# Mutations of a nanobody against a flavobacterial Nudix hydrolase domain-containing protein

The target was a Nudix hydrolase domain-containing protein from Flavobacteriia.

Target sequence: MKKIYRQAVMAVILNPDKKFLIGYSPRDKSYKFPQGGLEKGEDTISCIKRELKEELDYHLEERDILNVYQEKIAYPFPPDVHPVFIGQQLKIVKIRYNPKSNIIPQDDEFSVLHWISPEEMNQYNFEYREKAYHRALEICELI

Starting nanobody (VHH), numbered sequentially along the chain: QVQLVESGGGLVQPGRSLRLSCAASGYDIDFWSAAWYRQAPGKQRELVASIIITGRTKYADSVKGRFTISRDNGKNTVYLQMNSLKPEDTAVYYCNVGKGRYWGQGTQVTVSS

Modelled complex:
């Protein structure tokens, strides 16, 4: 079987205090940023709009997209996480939080959400994603 | 459109101080990194100081301890406080927002007896 990296997007959503949003995934038993895989024919903007709506019931307006970065991050999957993919490559979308779009976690994806600062990262378990997420914060100029 | 306007440059004697300002309009720069670069005649433009969204700063070795970059949330403005100025600090100073995304026109700083 050919082993490939899943192509995905992730959101770095910043509130006015410059904290970013993370959520606990019961499936993964760890914290992660809002993220999801590209579907066939989908561009980055369409993908992140769909994922935020599906995961958080969050309506993303394009005017709140601060940047779509060209540099991707990547992390490998542990054994048996996915039958086809050996890891994930993610484009990063920096987003200004719109408080009129309430954030409501969807049961399957996130059980709890937190707004955190970079210094608080060590209080949360990101498992195999942690190193790549620190790189994402560097790319977004949060560290 | 985003506009960056530098001010505060001038002619000063060695050992004196200047404060440069970079006023932004058209965007809220608080969600972007900002930096000051300088370019002396015949030299390449060099990074002097930068400040990221969360407030962490970096400085060129030649200015550490003498220069301080800061920003004012309410005024959409980035500052460079330049203390203990030396003749080698003479340059045109440029404000930059978003890692080269937006540039000001530059302000001249001349340090001379």
């Amino acid at each position: 079987m050919k082993k490939i990296y899943r192509q995905a997007v992730m959101a770095v959503i910043l509130n006015p205090d410059k904290k970013f949003l993370i959520g606990y995934s019961p499936r993964d038993k760890s914290y992660k940023f809002p993220q999801g895989g590209l579907e066939k024919g989908e561009d980055t903007i369409s993908c992140i709009k769909r994922e935020l709506k599906e995961e958080l019931d969050y309506h993303l307006e394009e005017r709140d997209i601060l940047n779509v970065y060209q540099e991707k991050i990547a992390y490998p999957f542990p054994p048996d996480v996915h039958p086809v993919f050996i890891g994930q490559q993610l484009k990063i979308v920096k987003i200004r939080y719109n408080p009129k779009s309430n954030i409501i976690p969807q049961d399957d994806e996130f059980s709890v959400l937190h707004w955190i600062s970079p210094e608080e990262m060590n209080q949360y378990n990101f498992e195999y994603r942690e190193k790549a997420y620190h790189r994402a914060l560097e790319i977004c100029e949060l560290i | 459109q985003v506009q960056l306007v530098e001010s505060g440059g001038g002619l000063v004697q060695p050992g004196r101080s200047l404060r440069l300002s970079c006023a932004a309009s058209g965007y809220d720069i608080d969600f972007w990194s900002a930096a000051w670069y300088r370019q002396a005649p015949g030299k390449q433009r060099e990074l002097v100081a930068s400040i990221i969204i969360t407030g962490r700063t970096k400085y060129a070795d030649s200015v550490k301890g003498r220069f301080t970059i800061s920003r004012d949330n309410g005024k959409n403005t980035v500052y460079l406080q330049m203390n203990s100025l030396k003749p080698e600090d003479t340059a045109v100073y440029y404000c930059n927002v978003g890692k080269g995304r937006y540039w000001g026109q530059g302000t001249q700083v001349t340090v001379s007896s």

All structures and binding effects described here were computed, and only experiments could confirm them.

1. I53V, in CDR2 of the binder, made no appreciable difference to the predicted ranking. I53 had rested against target K18, K94 and L142 and shared a backbone hydrogen bond with target E141. Valine is similarly branched and one carbon shorter, but the variant could not be placed reliably, so its contacts were unknown. The starting design remained the baseline.

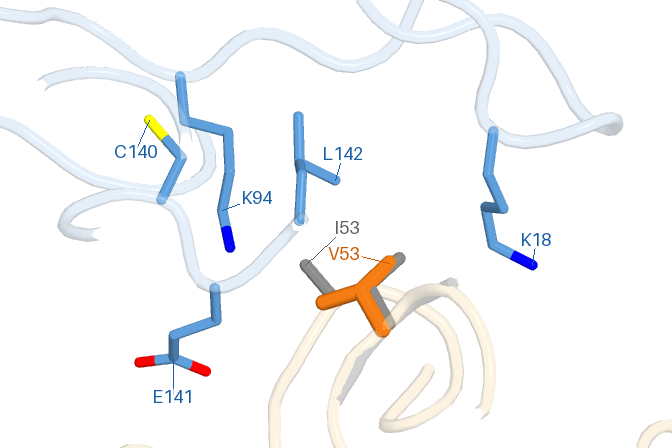
Binder I53V near target K18, K94, E141 and L142, with the old side chain in gray, the new one in orange and target residues in blue. Dashes in these pictures mark polar contacts in a single prediction; the text goes by what most predictions agree on, which may be fewer bonds.

2. D30A + T54S ranked worse and was set aside. In CDR1, D30 had lain against target K18, while in CDR2, T54 had touched target L142 and hydrogen-bonded to its backbone. The variant's binding mode was uncertain. Losing an acid near the lysine or a methyl group near the leucine could each have contributed.

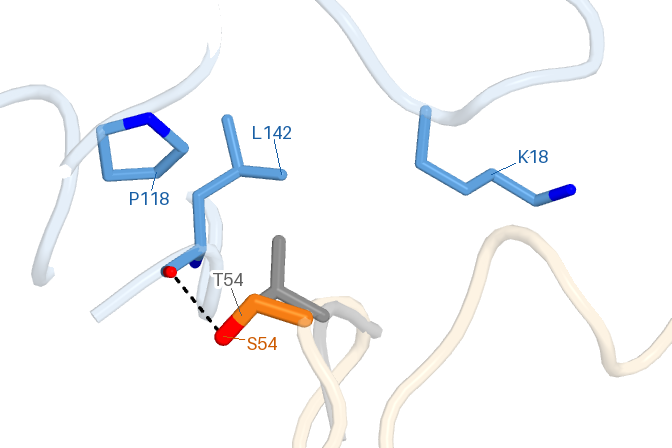
Binder T54S with target K18, P118 and L142.

3. F31Y + S33D + I52W was disfavored by the calculation. Binder F31 had sat among target L14, K18, L66 and R96, S33 had hydrogen-bonded to target E141, and I52 had lain along target E141 to I143. No dependable pose emerged. Repulsion between the new aspartate and E141 was plausible, as was crowding by either larger ring, and none of the mutations was kept.

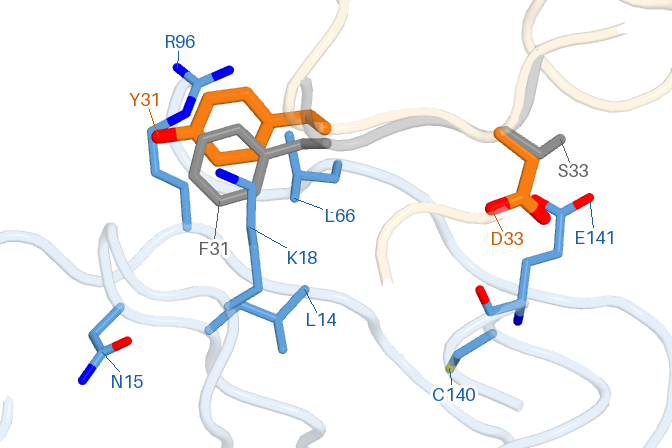
Binder F31Y + S33D, overlaid on the baseline pose, near target L14, K18, L66, R96 and E141.

4. W32F, in CDR1, gave a predicted gain and became the baseline. The tryptophan had touched target L66 and N67, whereas phenylalanine touched only L66, and binder I53 lost its contact with target K94. These losses did not explain the improvement, although the smaller ring may have fitted more easily beside the leucine.

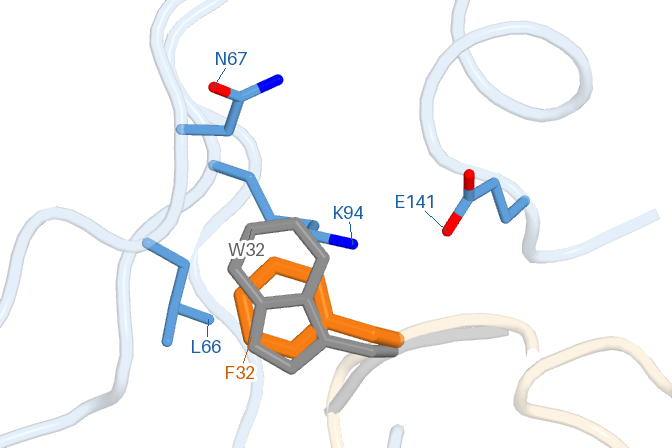
Binder W32F with target L66, N67, K94 and E141.

5. F31M + S33D came out far behind in the prediction, leaving the baseline unchanged. Methionine replaced the rigid ring beside target L14 and L66 with a flexible chain. Aspartate again put a negative charge where binder S33 had hydrogen-bonded to the acidic target E141. Either could have been costly, but the modelled complex was too uncertain to say.

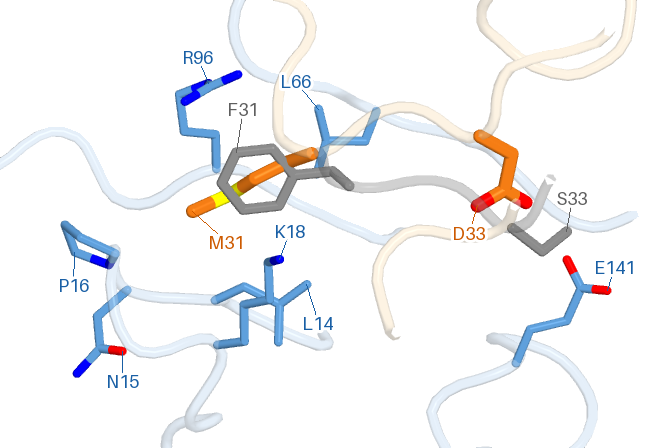
Binder F31M + S33D near target L14, K18, L66, R96 and E141.

6. F31L + S33R produced a large predicted loss and was dropped. Leucine kept binder position 31 hydrophobic but removed its aromatic face. Arginine might have been expected to pair with target E141, yet it is far longer than the serine that had lain close against that residue. With no reliable pose, bulk at position 33 was only one possible cause.

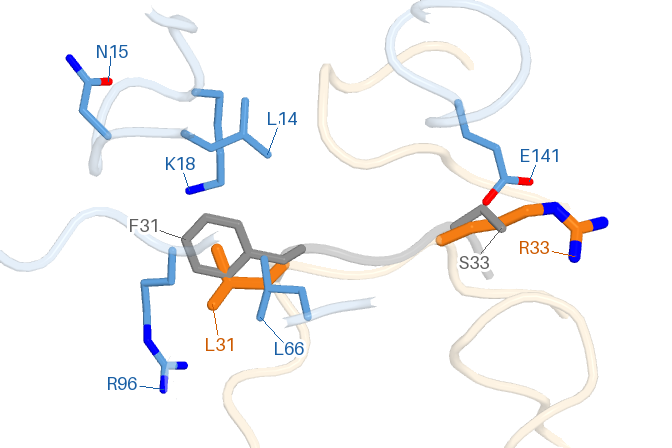
Binder F31L + S33R near target L14, K18, L66, R96 and E141.

7. D30E + I52T was computed to be favorable, and both mutations were carried forward. Binder E30 kept the salt bridge to target K18 that D30 made in the baseline. T52 touched target L142 as well as I143, where I52 had by then touched only I143, and binder R56 regained a salt bridge to target E119. The smaller threonine may have let CDR2 settle against the target's C-terminal loop, though its effect was not separated from that of D30E.

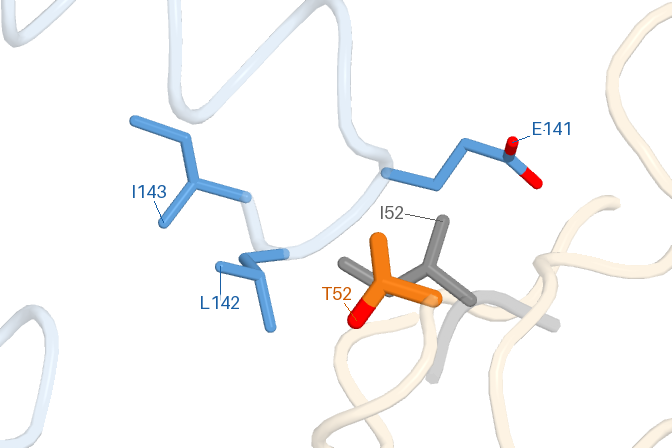
Binder I52T with target E141, L142 and I143.

8. D28Q + F32Y + T52Q ranked far worse and was not retained. Binder D28 had only grazed target R96, F32 lay against target L66, K94 and E141, and T52 against target L142 and I143. The variant removed a charge, added a hydroxyl to the ring and lengthened residue 52. Its placement was unresolved, so the loss could not be traced to any one change.

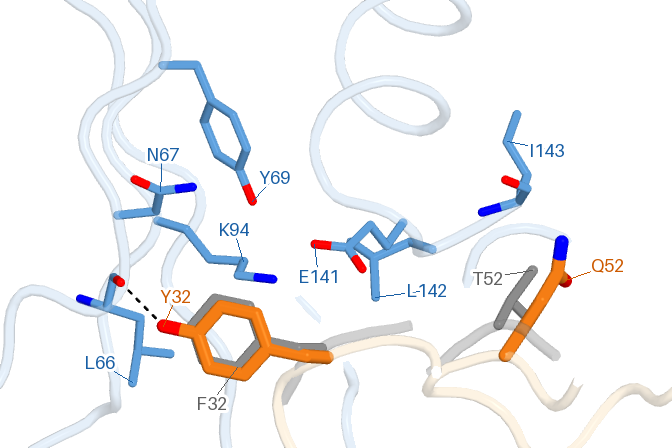
Binder F32Y + T52Q near target L66, K94, E141, L142 and I143.

9. F32V alone was strongly disfavored by the calculation, and phenylalanine stayed. The binder's ring had spanned target L66, K94 and E141. The variant had no well-defined pose, but a short, branched valine probably could not cover that surface. Together with W32F, this suggested a site suited to a side chain of about phenylalanine's size.

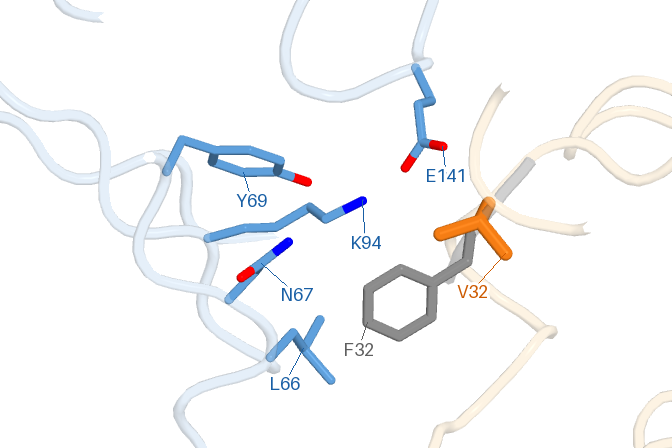
Binder F32V with target L66, N67, K94 and E141.

10. I53V, now made on the baseline carrying D30E + W32F + I52T, came out ahead in the prediction and was adopted. V53 gave up the contact with target K94 but kept K18, E141 and L142, including the backbone hydrogen bond to E141. Binder T54 also came to rest against target L142. Since this mutation had been neutral in the starting design, its benefit apparently depended on the surrounding residues.

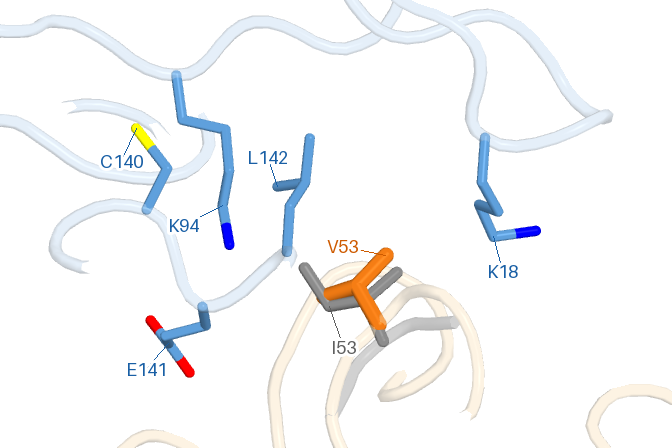
Binder I53V with target K18, K94, E141 and L142.

11. F31V + K99R brought a large predicted loss, so the baseline stood. Valine left much less side chain to fill the site among target L14, K18, L66 and R96. In CDR3, arginine preserved the positive charge of K99, which had lain against target E141. The loss of the ring seemed the likelier cause, but no trustworthy pose was available to support this.

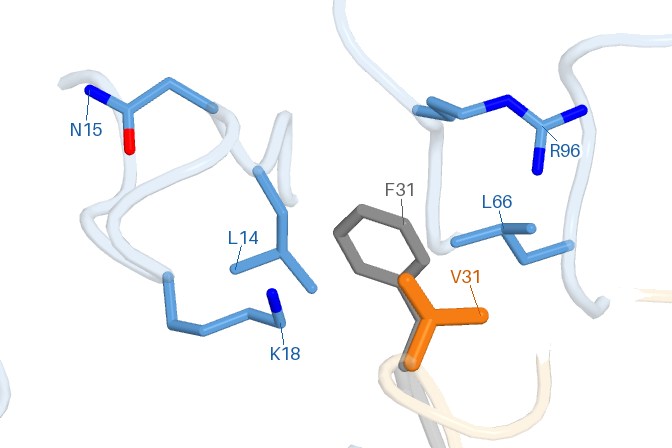
Binder F31V with target L14, K18, L66 and R96.

12. F32L + S33K was computed to be highly unfavorable and was discarded. Leucine removed the binder ring that lay against target L66 and K94, and lysine replaced the serine hydrogen-bonded to target E141. The variant could not be positioned with confidence. As with arginine, a charge complementary to E141 was not enough to offset the costs of the paired changes.

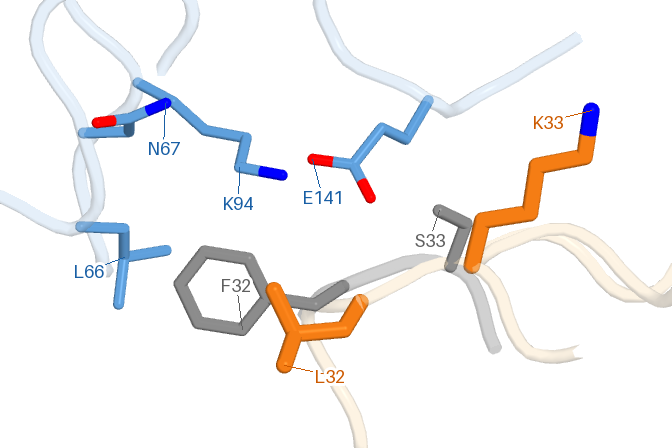
Binder F32L + S33K near target L66, N67, K94 and E141.

13. F31L + S33T fell far behind the baseline in the prediction and was not kept. Besides the loss of the ring near target L14 and L66, threonine added a methyl group to the binder residue beside target E141 while preserving its hydroxyl. The resulting contacts could not be established.

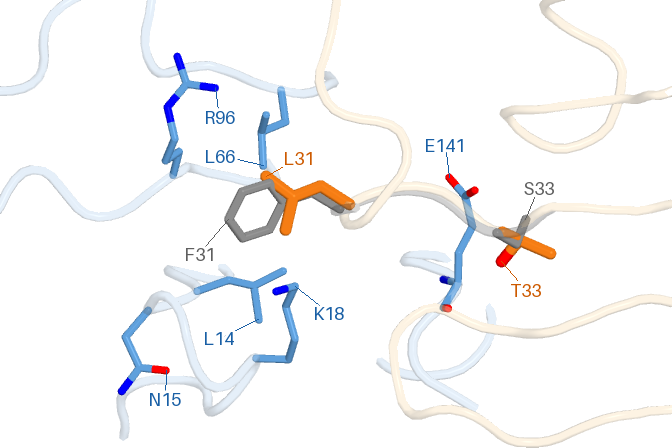
Binder F31L + S33T, overlaid on the baseline pose, near target L14, K18, L66, R96 and E141.

14. F31L by itself ranked worse, and F31 was retained. Leucine still touched target L14, K18, L66 and R96 and kept the backbone hydrogen bond to K94, although binder F32 lost its contact with K94. The same neighbors were thus reached, perhaps less snugly than by a flat ring. The loss was smaller than with F31L + S33T, implying that threonine had added a penalty of its own.

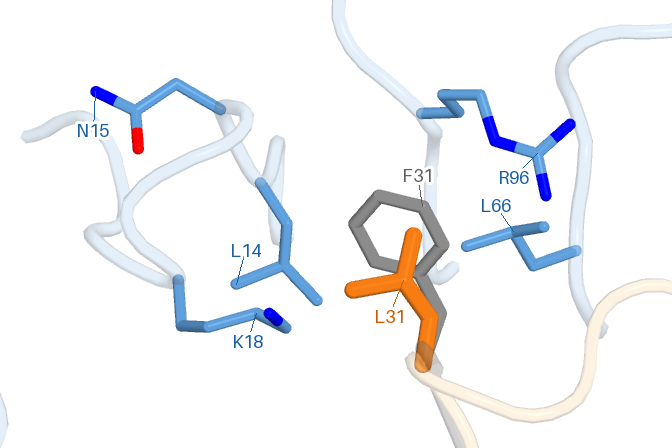
Binder F31L with target L14, K18, L66 and R96.

15. S33A + R56Y + K99R was favored by the calculation and became the baseline. Binder A33 lost the serine's side-chain hydrogen bond to target E141 but kept the backbone one, and F32 regained contact with E141. In CDR2, Y56 exchanged the salt bridge to target E119 for a hydrogen bond and lay against both E119 and I143. R99 stayed beside target E141 and added hydrogen bonds to the backbone of E138 and I143, which suits a guanidinium group with its several donors. No single mutation could be credited, but the result pointed further to F31V as the liability in variant 11.

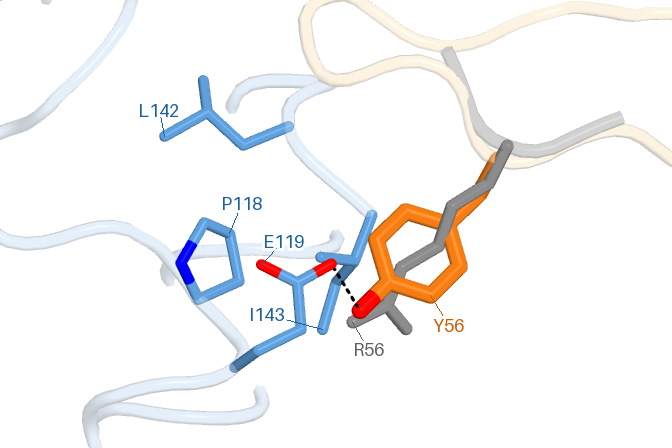
Binder R56Y with target P118, E119, L142 and I143.

16. A33Y + R99Q led to a large predicted loss and was rejected. Binder Y33 kept the backbone hydrogen bond and contact with target E141. Q99 also touched E141, but lacked the positive charge and the hydrogen bonds to target E138 and I143. Binder R101 lost its hydrogen bond to target N67, and a new salt bridge between binder D28 and target R96 did not compensate. The lost bonds offered one explanation, and the bulk of tyrosine another.

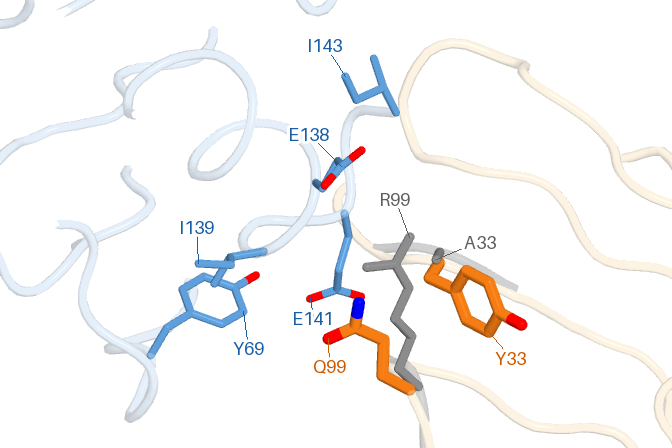
Binder A33Y + R99Q near target E138, I139, E141 and I143.

Variant 15 was the best design overall. It carried D30E + W32F + S33A + I52T + I53V + R56Y + K99R, ranked far better than the starting design and had a confidently predicted interface.

Final sequence: QVQLVESGGGLVQPGRSLRLSCAASGYDIEFFAAAWYRQAPGKQRELVASITVTGYTKYADSVKGRFTISRDNGKNTVYLQMNSLKPEDTAVYYCNVGRGRYWGQGTQVTVSS

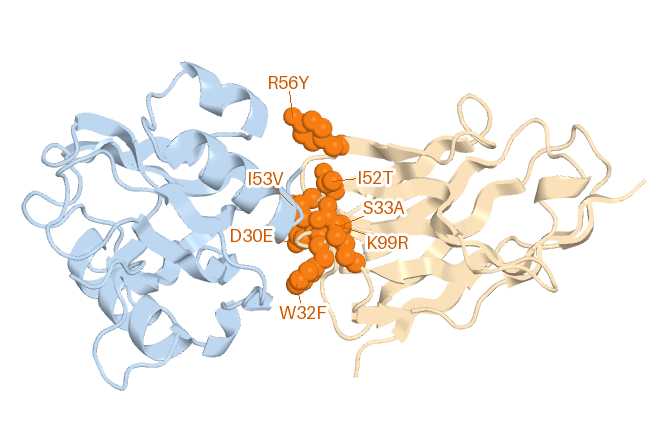
The whole final complex, with the target in pale blue, the binder in pale orange and side chains that differ from the start as orange spheres.

On the target's strands, the predictions favored aromatic packing from CDR1. Binder F31 sat among target L14, K18, L66 and R96, with a backbone hydrogen bond to K94, and even leucine was a poorer substitute. At position 32, beside target L66, phenylalanine was preferred to both tryptophan and valine. An acid at binder position 30 paired with target K18, and binder R101 hydrogen-bonded to target N67.

At the target's C-terminal loop, E141 to I143, the calculations favored compact residues and backbone hydrogen bonds: binder A33 and V53 bonded to E141, and T52 and T54 to L142. Longer side chains flanked these, with binder Y56 against target E119 and I143, and R99 reaching the backbone of target E138 and I143. Apart from V53, these choices were supported only in combination.

The predictions argued against giving up either phenylalanine and against anything larger than serine at binder position 33, whatever its charge. Bulky residues at position 52 and glutamine at 99 also appeared only in disfavored variants, although, like the changes at 33, they were never tested alone.